The target is a carrier domain-containing protein from Actinomycetes, possibly just one domain of it. The site is mostly helical and rich in acidic side chains, with some nonpolar patches and a few loop residues.

Target sequence: MSTAPADVEQTIREFLTRVEKLPEALTPDLPLYADGIGLDSLETAELSAILEDDHGTDPFQGDELPQTVGDILSFYAA

The binder is a 120-residue nanobody, starting from this sequence: QVQLQESGGGLVQAGGSLRLSCAASGSTLSTYAVGWYRQAPGKEREFVAGILWNGRTHYADSVKGRFTISRDNDTVYLQMNSLKPEDTAVYYCAARQFGRPYSYYGPLYWGQGTQVTVSS

Folding the sequences together gives this model.
């Protein structure tokens, strides 16, 4: 169940590159939605599915919705 | 190359229904994430509804309970019920392939759009 943070970060980076939303610096405090990266609902659903497929669990199905890149990384570090 | 074609738009009275279709030429949509977007004159394009390769669906709050996205034999549909004048827009189908292993190079394809006009 544990996944190395660098592997999860790489998954996020590859996805953001594909959807043309990779920022100059991908930092943990970077917001995911309109106040930051700007993921729309389809892109969020796509990332949710990709993370589950790659890393076994889906941080978007938990009690608290991730708000930042760091929220996703912390989910897998626990 | 995937080319998307929307159909099913038209003029309808408020409270009425329309069913939009999105079909691909040159490939199937079964492994695609497919979304419907709309753009009214003078406004930015907005997400309406999406369906993923695993069948999961997602909706904008403004259309929940009124619109239903579905897929049948690689055609994606948007059933629009209880239409309102503010639903008037050009509706676009967009699709991105997510193959195994997570295709690096599935670009987002866009259709040409279909006009939906809801009169009061």
């Amino acid at each position: 169940m544990s996944t190395a943070p660098a592997d999860v970060e790489q998954t996020i980076r590859e996805f953001l590159t594909r959807v043309e939303k990779l920022p100059e610096a991908l930092t943990p405090d970077l917001p995911l939605y309109a106040d930051g990266i700007g993921l729309d609902s389809l892109e969020t659903a796509e990332l949710s599915a990709i993370l589950e497929d790659d890393h076994g669990t889906d941080p978007f199905q938990g009690d608290e919705l991730p708000q930042t890149v760091g929220d996703i990384l912390s989910f897998y570090a626990a | 190359q995937v080319q998307l074609q929307e159909s099913g738009g038209g003029l309808v009275q408020a409270g009425g229904s329309l069913r939009l279709s999105c079909a691909a030429s040159g490939s199937t949509l079964s492994t695609y994430a497919v979304g419907w977007y709309r753009q009214a004159p003078g406004k930015e394009r907005e997400f309406v509804a999406g369906i993923l390769w695993n069948g999961r669906t997602h909706y904008a709050d403004s259309v929940k309970g009124r619109f239903t996205i579905s897929r049948d034999n690689d055609t994606v549909y948007l059933q629009m019920n209880s239409l309102k004048p503010e639903d008037t827009a050009v509706y676009y189908c967009a699709a991105r392939q997510f193959g195994r292993p997570y295709s690096y190079y599935g670009p987002l394809y866009w259709g040409q759009g279909t006009q939906v006009t809801v009169s009061s």

Numbering is sequential along each chain, with no antibody scheme. All structures here are computer models, and the effects on binding are predicted from them rather than measured. Each candidate is made from the best design so far and compared with it.

With V34->F in CDR1, predicted affinity is lower. The binder's valine only grazes target L42, and the variant cannot be placed reliably. So faint a contact explains little, though the ring may be too large for its surroundings.

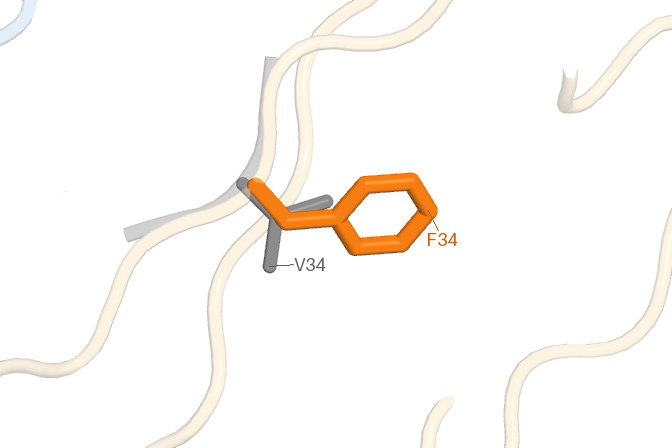
V34->F on the earlier pose, with no target residue near enough to draw; close-ups show old side chains gray, new ones orange and target residues blue. The close-ups each come from a single predicted structure, whose polar contacts are dashed; the text follows the consensus of the predictions, so the two can differ.

R96->E/F98->W, both in CDR3, makes the modelled interface deteriorate sharply. Binder R96 lies against target V19 and forms a salt bridge with E46, while binder F98 rests on target I50. No dependable pose emerges for the variant. Glutamate facing E46 would be repelled, but the larger tryptophan may also contribute.

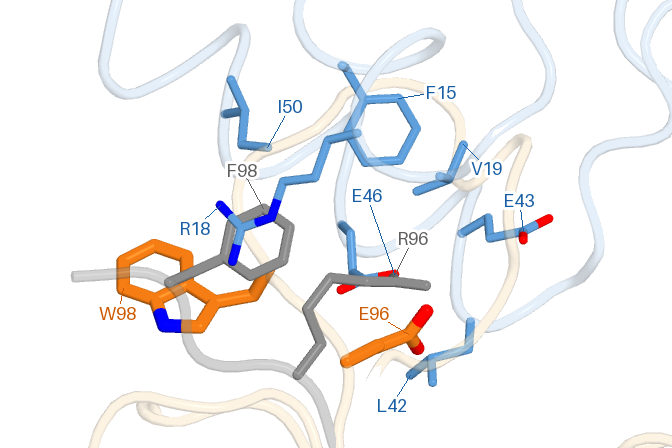
R96->E/F98->W on the earlier pose, near target V19, E43, E46 and I50.

Predicted affinity is lower for G35->L in CDR1. The glycine just brushes target L42, and with leucine the binding geometry becomes uncertain. There may be no room for a branched side chain here.

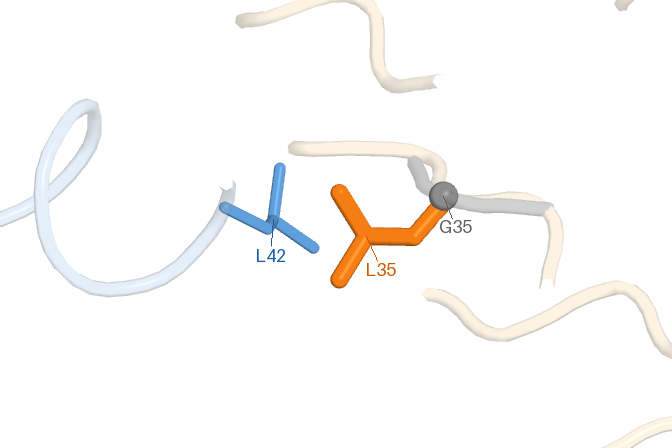
G35->L on the earlier pose, beside target L42.

Y104->Q in CDR3 leaves the modelled interface about as good as before. The tyrosine skims target R18 and the glutamine finds no lasting partner, so little seems to be at stake. The starting design remains the best so far.

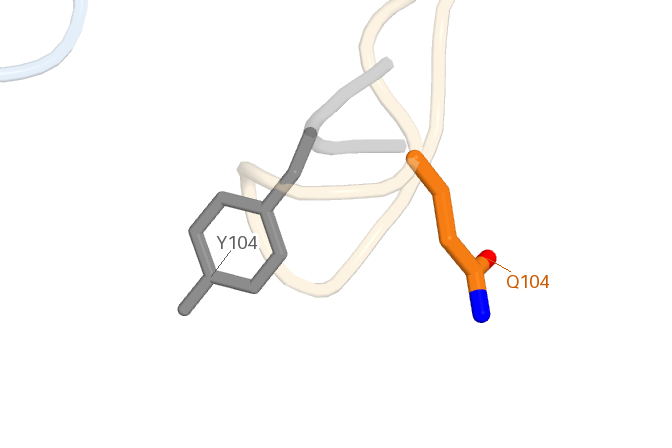
Y104->Q with the old binder laid onto the new pose and no target residue near enough to draw.

With F98->Y in CDR3, the modelled interface improves. The ring still rests on target I50, and tyrosine adds a hydrogen bond to target D53. An aromatic ring with a polar tip plausibly suits a nonpolar patch bordered by an acid. Y98 is carried forward.

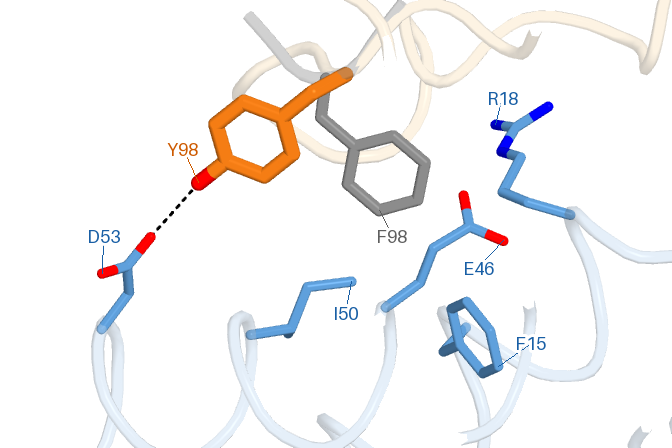
F98->Y among target R18, E46, I50 and D53.

H58->I in CDR2 gives higher predicted affinity. Both side chains sit against target A45, whose methyl group may be better matched by nonpolar isoleucine than by histidine. Binder Y98 loses its packing on target I50 in this model, so the contacts alone do not explain the gain. I58 is kept.

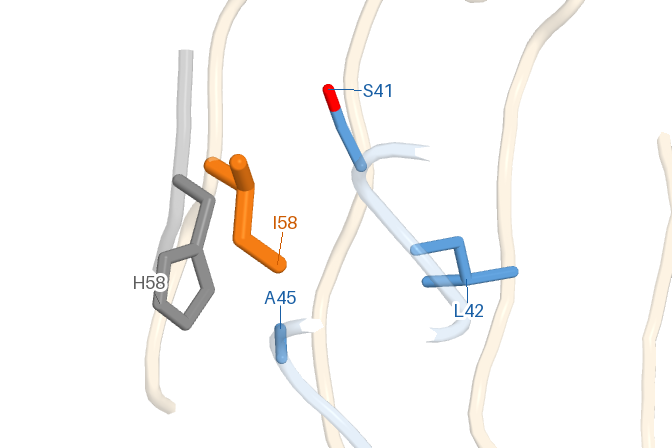
H58->I beside target S41, L42 and A45.

The modelled interface improves with P101->G/P107->K in CDR3. Binder P101 has no stable contact, whereas G101 hydrogen-bonds through its backbone to target E14. Binder P107 grazes target R18, and K107 has no regular partner. Elsewhere, binder R100 gains a salt bridge to E14, G99 a backbone hydrogen bond to R18, and A33 packing on L42. Binder Y102 gives up its hydrogen bond to target D54, and Y105 its packing on R18.

Proline restricts the backbone and lacks an amide hydrogen, so removing the prolines may let the loop settle against the helix. Neither substitution can be credited alone, and both are carried forward.

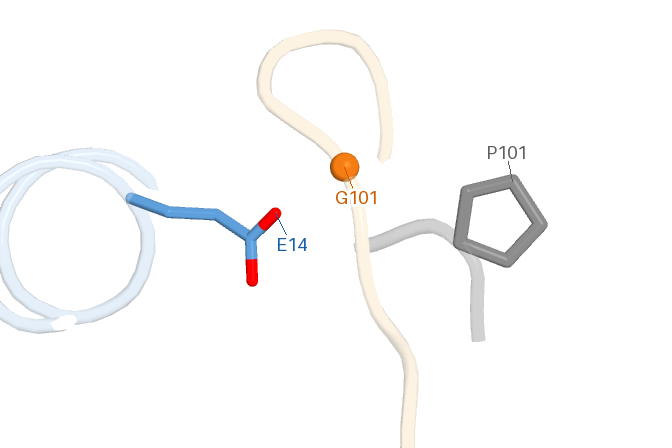
P101->G near target E14, with the old binder laid onto the new pose.

For R100->N/Y102->R in CDR3, predicted affinity is lower. Binder R100 bridges to target E14 and D54, while asparagine hardly reaches D54. Binder Y102 hydrogen-bonds to target Q10 and lies along Q10, R13, E14 and T17, where arginine finds no hold. The bond from binder G101 to E14 also goes, along with packing by A33 and Y104. Either substitution could be responsible, and neither is kept.

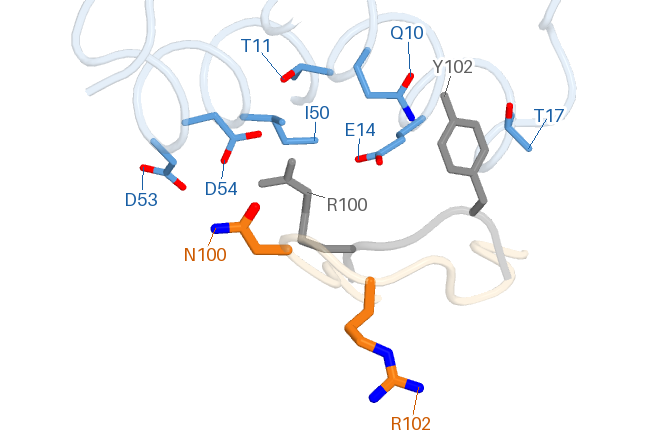
R100->N/Y102->R among target Q10, E14, T17 and D54.

R96->W in CDR3 brings much lower predicted affinity. Although close to the like charge of target R18, the binder's arginine packs against V19 and E46 and forms salt bridges with E43 and E46. Tryptophan lies on A45 and E46 in a different binding pose. This isolated substitution suggests that bulk cannot stand in for positive charge here.

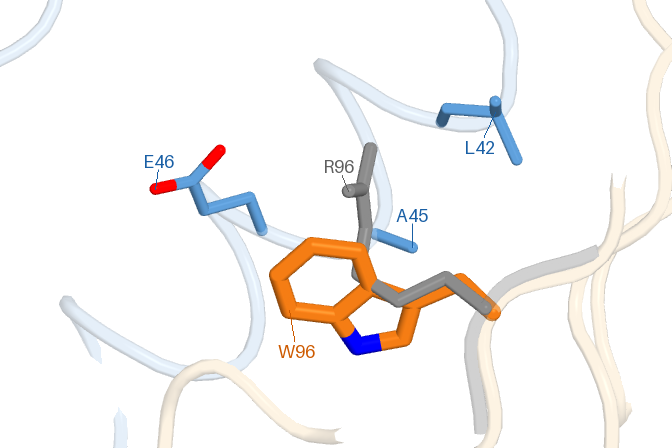
R96->W near target L42, A45 and E46, with the old binder laid onto the new pose.

Combining L52->F in CDR2 with G106->Y in CDR3 makes the modelled interface deteriorate severely. Binder L52 fits against target A45 and E46, and binder G106 shares a backbone-to-backbone hydrogen bond with target R18. The variant has no trustworthy pose. Either new ring might crowd a close approach.

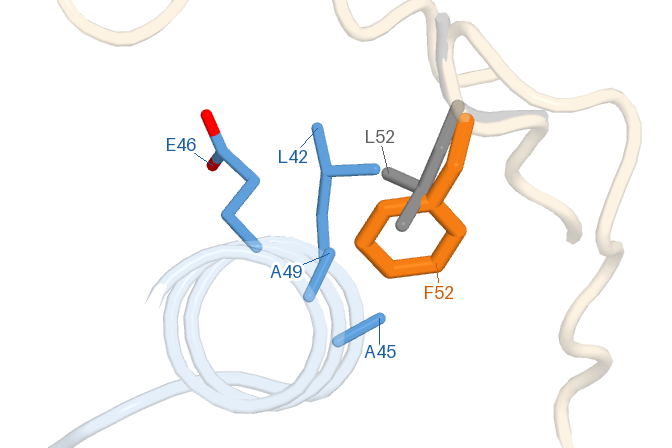
L52->F on the earlier pose, near target L42, A45, E46 and A49.

R100->H in CDR3 yields lower predicted affinity. Histidine hydrogen-bonds to target D54 but loses arginine's salt bridges to E14 and D54. Binder Y98 picks up a hydrogen bond to target D53, apparently without compensating. A shorter, mostly neutral side chain seems ill suited to spanning these acids.

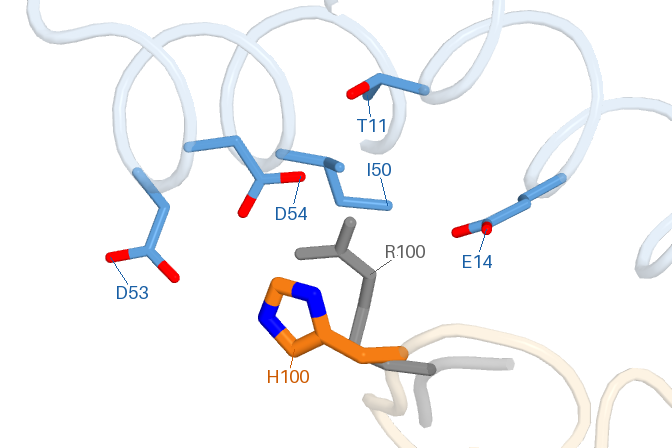
R100->H among target E14, I50, D53 and D54.

With R100->K/Y102->R in CDR3, the modelled interface deteriorates. Lysine preserves the salt bridge to target D54 but not to E14, and binder R102 again lacks a lasting partner. Binder G101 and G106 lose their backbone bonds, and A33 leaves target L42. Every replacement at position 100 loses E14, which suggests that arginine's broad charged head matters, although here its effect cannot be separated from that of losing Y102.

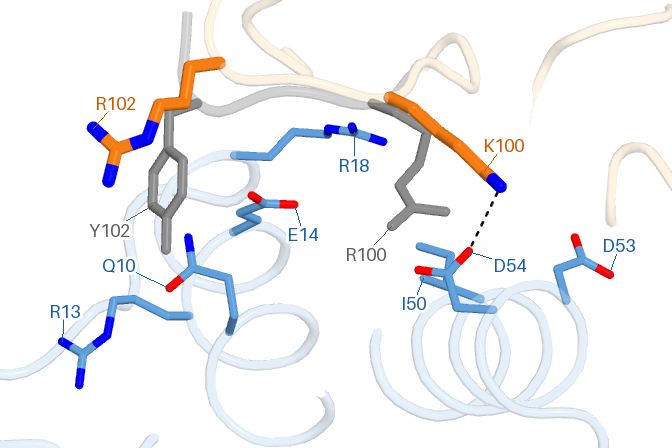
R100->K/Y102->R among target Q10, R13, E14 and D54.

Predicted affinity is lower after W53->P in CDR2. The binder's tryptophan covers target E46 and I50, while proline makes no sustained contact. Binder Y98 gains packing on E46, but A33 loses L42 and G101 loses E14. Both the missing ring and a stiffer backbone could contribute. W53 stays.

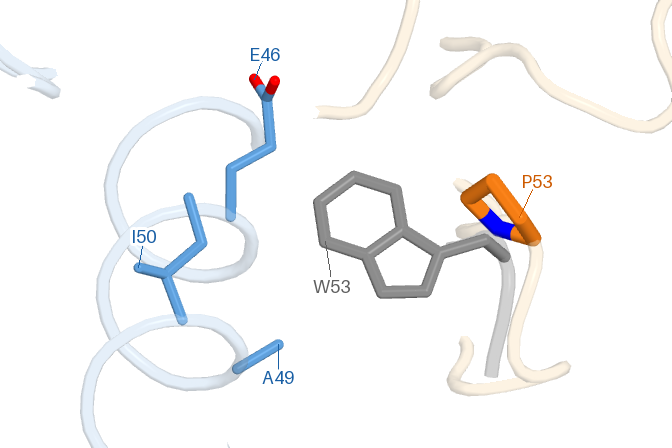
W53->P beside target E46, A49 and I50.

Y105->S in CDR3 results in higher predicted affinity. The tyrosine only skims target R18, whereas the serine residue hydrogen-bonds to it through its backbone. Binder Y102 loses its packing on target Q10. A smaller side chain may let the main chain approach R18 more favorably. S105 joins the best design so far.

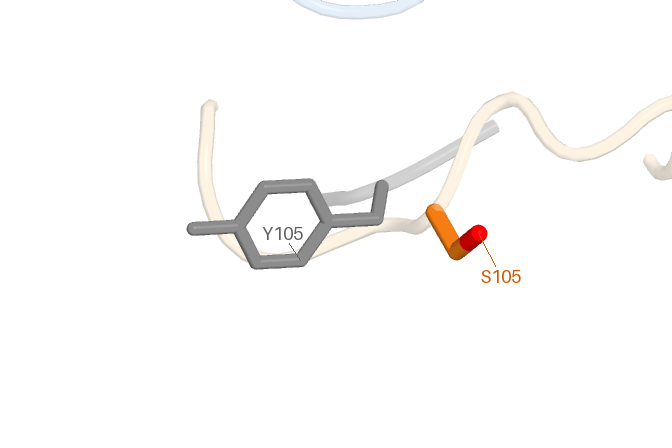
Y105->S, with no target residue near enough to draw.

The modelled interface deteriorates greatly with G101->S/G106->Y in CDR3. Binder S101 loses glycine's backbone bond to target E14 and merely brushes R18. Y106 retains the backbone bond to R18 and adds packing, but binder Q97 loses its own bond to R18 and Y102 leaves target T17. The loop may need glycine's flexibility at one or both positions.

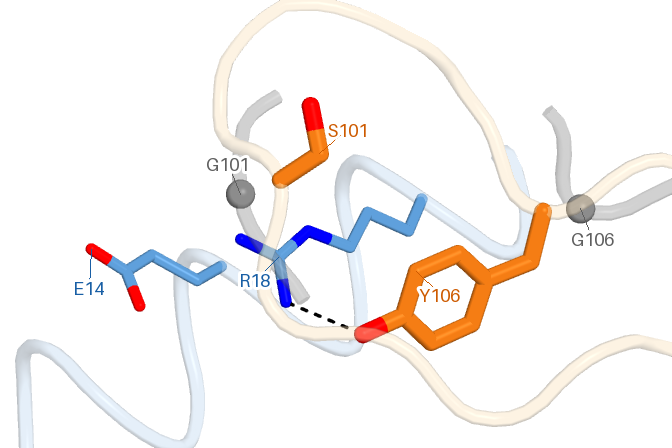
G101->S/G106->Y near target E14 and R18.

G35->S/L52->I, in CDR1 and CDR2 respectively, gives far lower predicted affinity. Local contacts change little: binder position 35 still grazes target L42, and position 52 still sits on A45 and E46. In the framework, however, Y37 loses its hydrogen bond to target D40 and F47 its packing on S41. A small change in shape may shift how the binder sits, though either substitution could be the cause. Neither is kept.

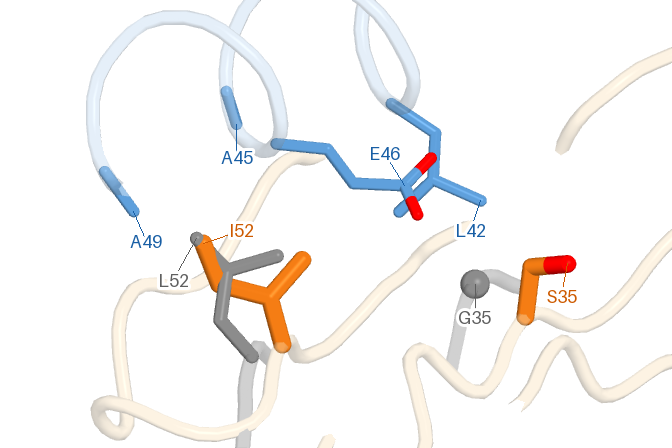
G35->S/L52->I near target L42, A45, E46 and A49.

The best design overall carries H58->I/F98->Y/P101->G/Y105->S/P107->K. Its predicted affinity is far higher than that of the start, and its interface is modelled with confidence.

Final sequence: QVQLQESGGGLVQAGGSLRLSCAASGSTLSTYAVGWYRQAPGKEREFVAGILWNGRTIYADSVKGRFTISRDNDTVYLQMNSLKPEDTAVYYCAARQYGRGYSYSGKLYWGQGTQVTVSS

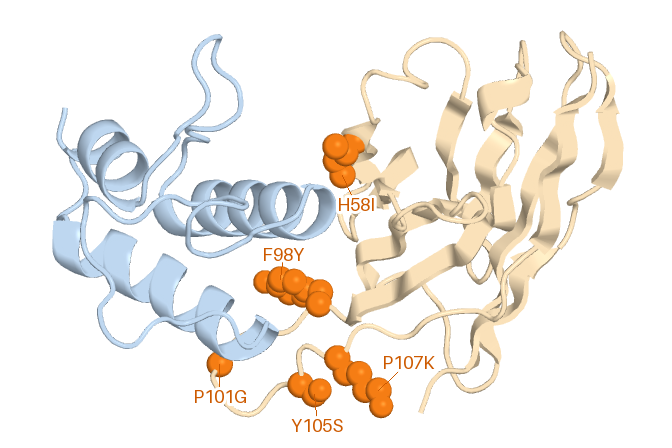
The final complex, target pale blue and binder pale orange, with side chains that differ from the start as orange spheres.

For this target, the predictions favor arginines that reach clusters of acids: binder R96 for target E43 and E46, and R100 for E14 and D54. Binder R56, never varied, likewise pairs with E52 and D58. The nonpolar patches suit aliphatic L52 and I58 over target A45, and aromatic W53 and Y98 over I50, although Y98's hydrogen bond to D53 is absent from the final model. Binder Y102 lies along target E14 and T17, while framework Y37 and F47 hold the stretch from D40 to L42.

The models also favor a CDR3 that offers its backbone to the target: G101 to E14, and Q97, G99, S105 and G106 to R18. They argue against replacing R96 or R100, putting proline at 53, or adding bulk at 34 or 35. Changes to L52, G101, Y102 and G106 also look risky, but that evidence comes only from paired substitutions.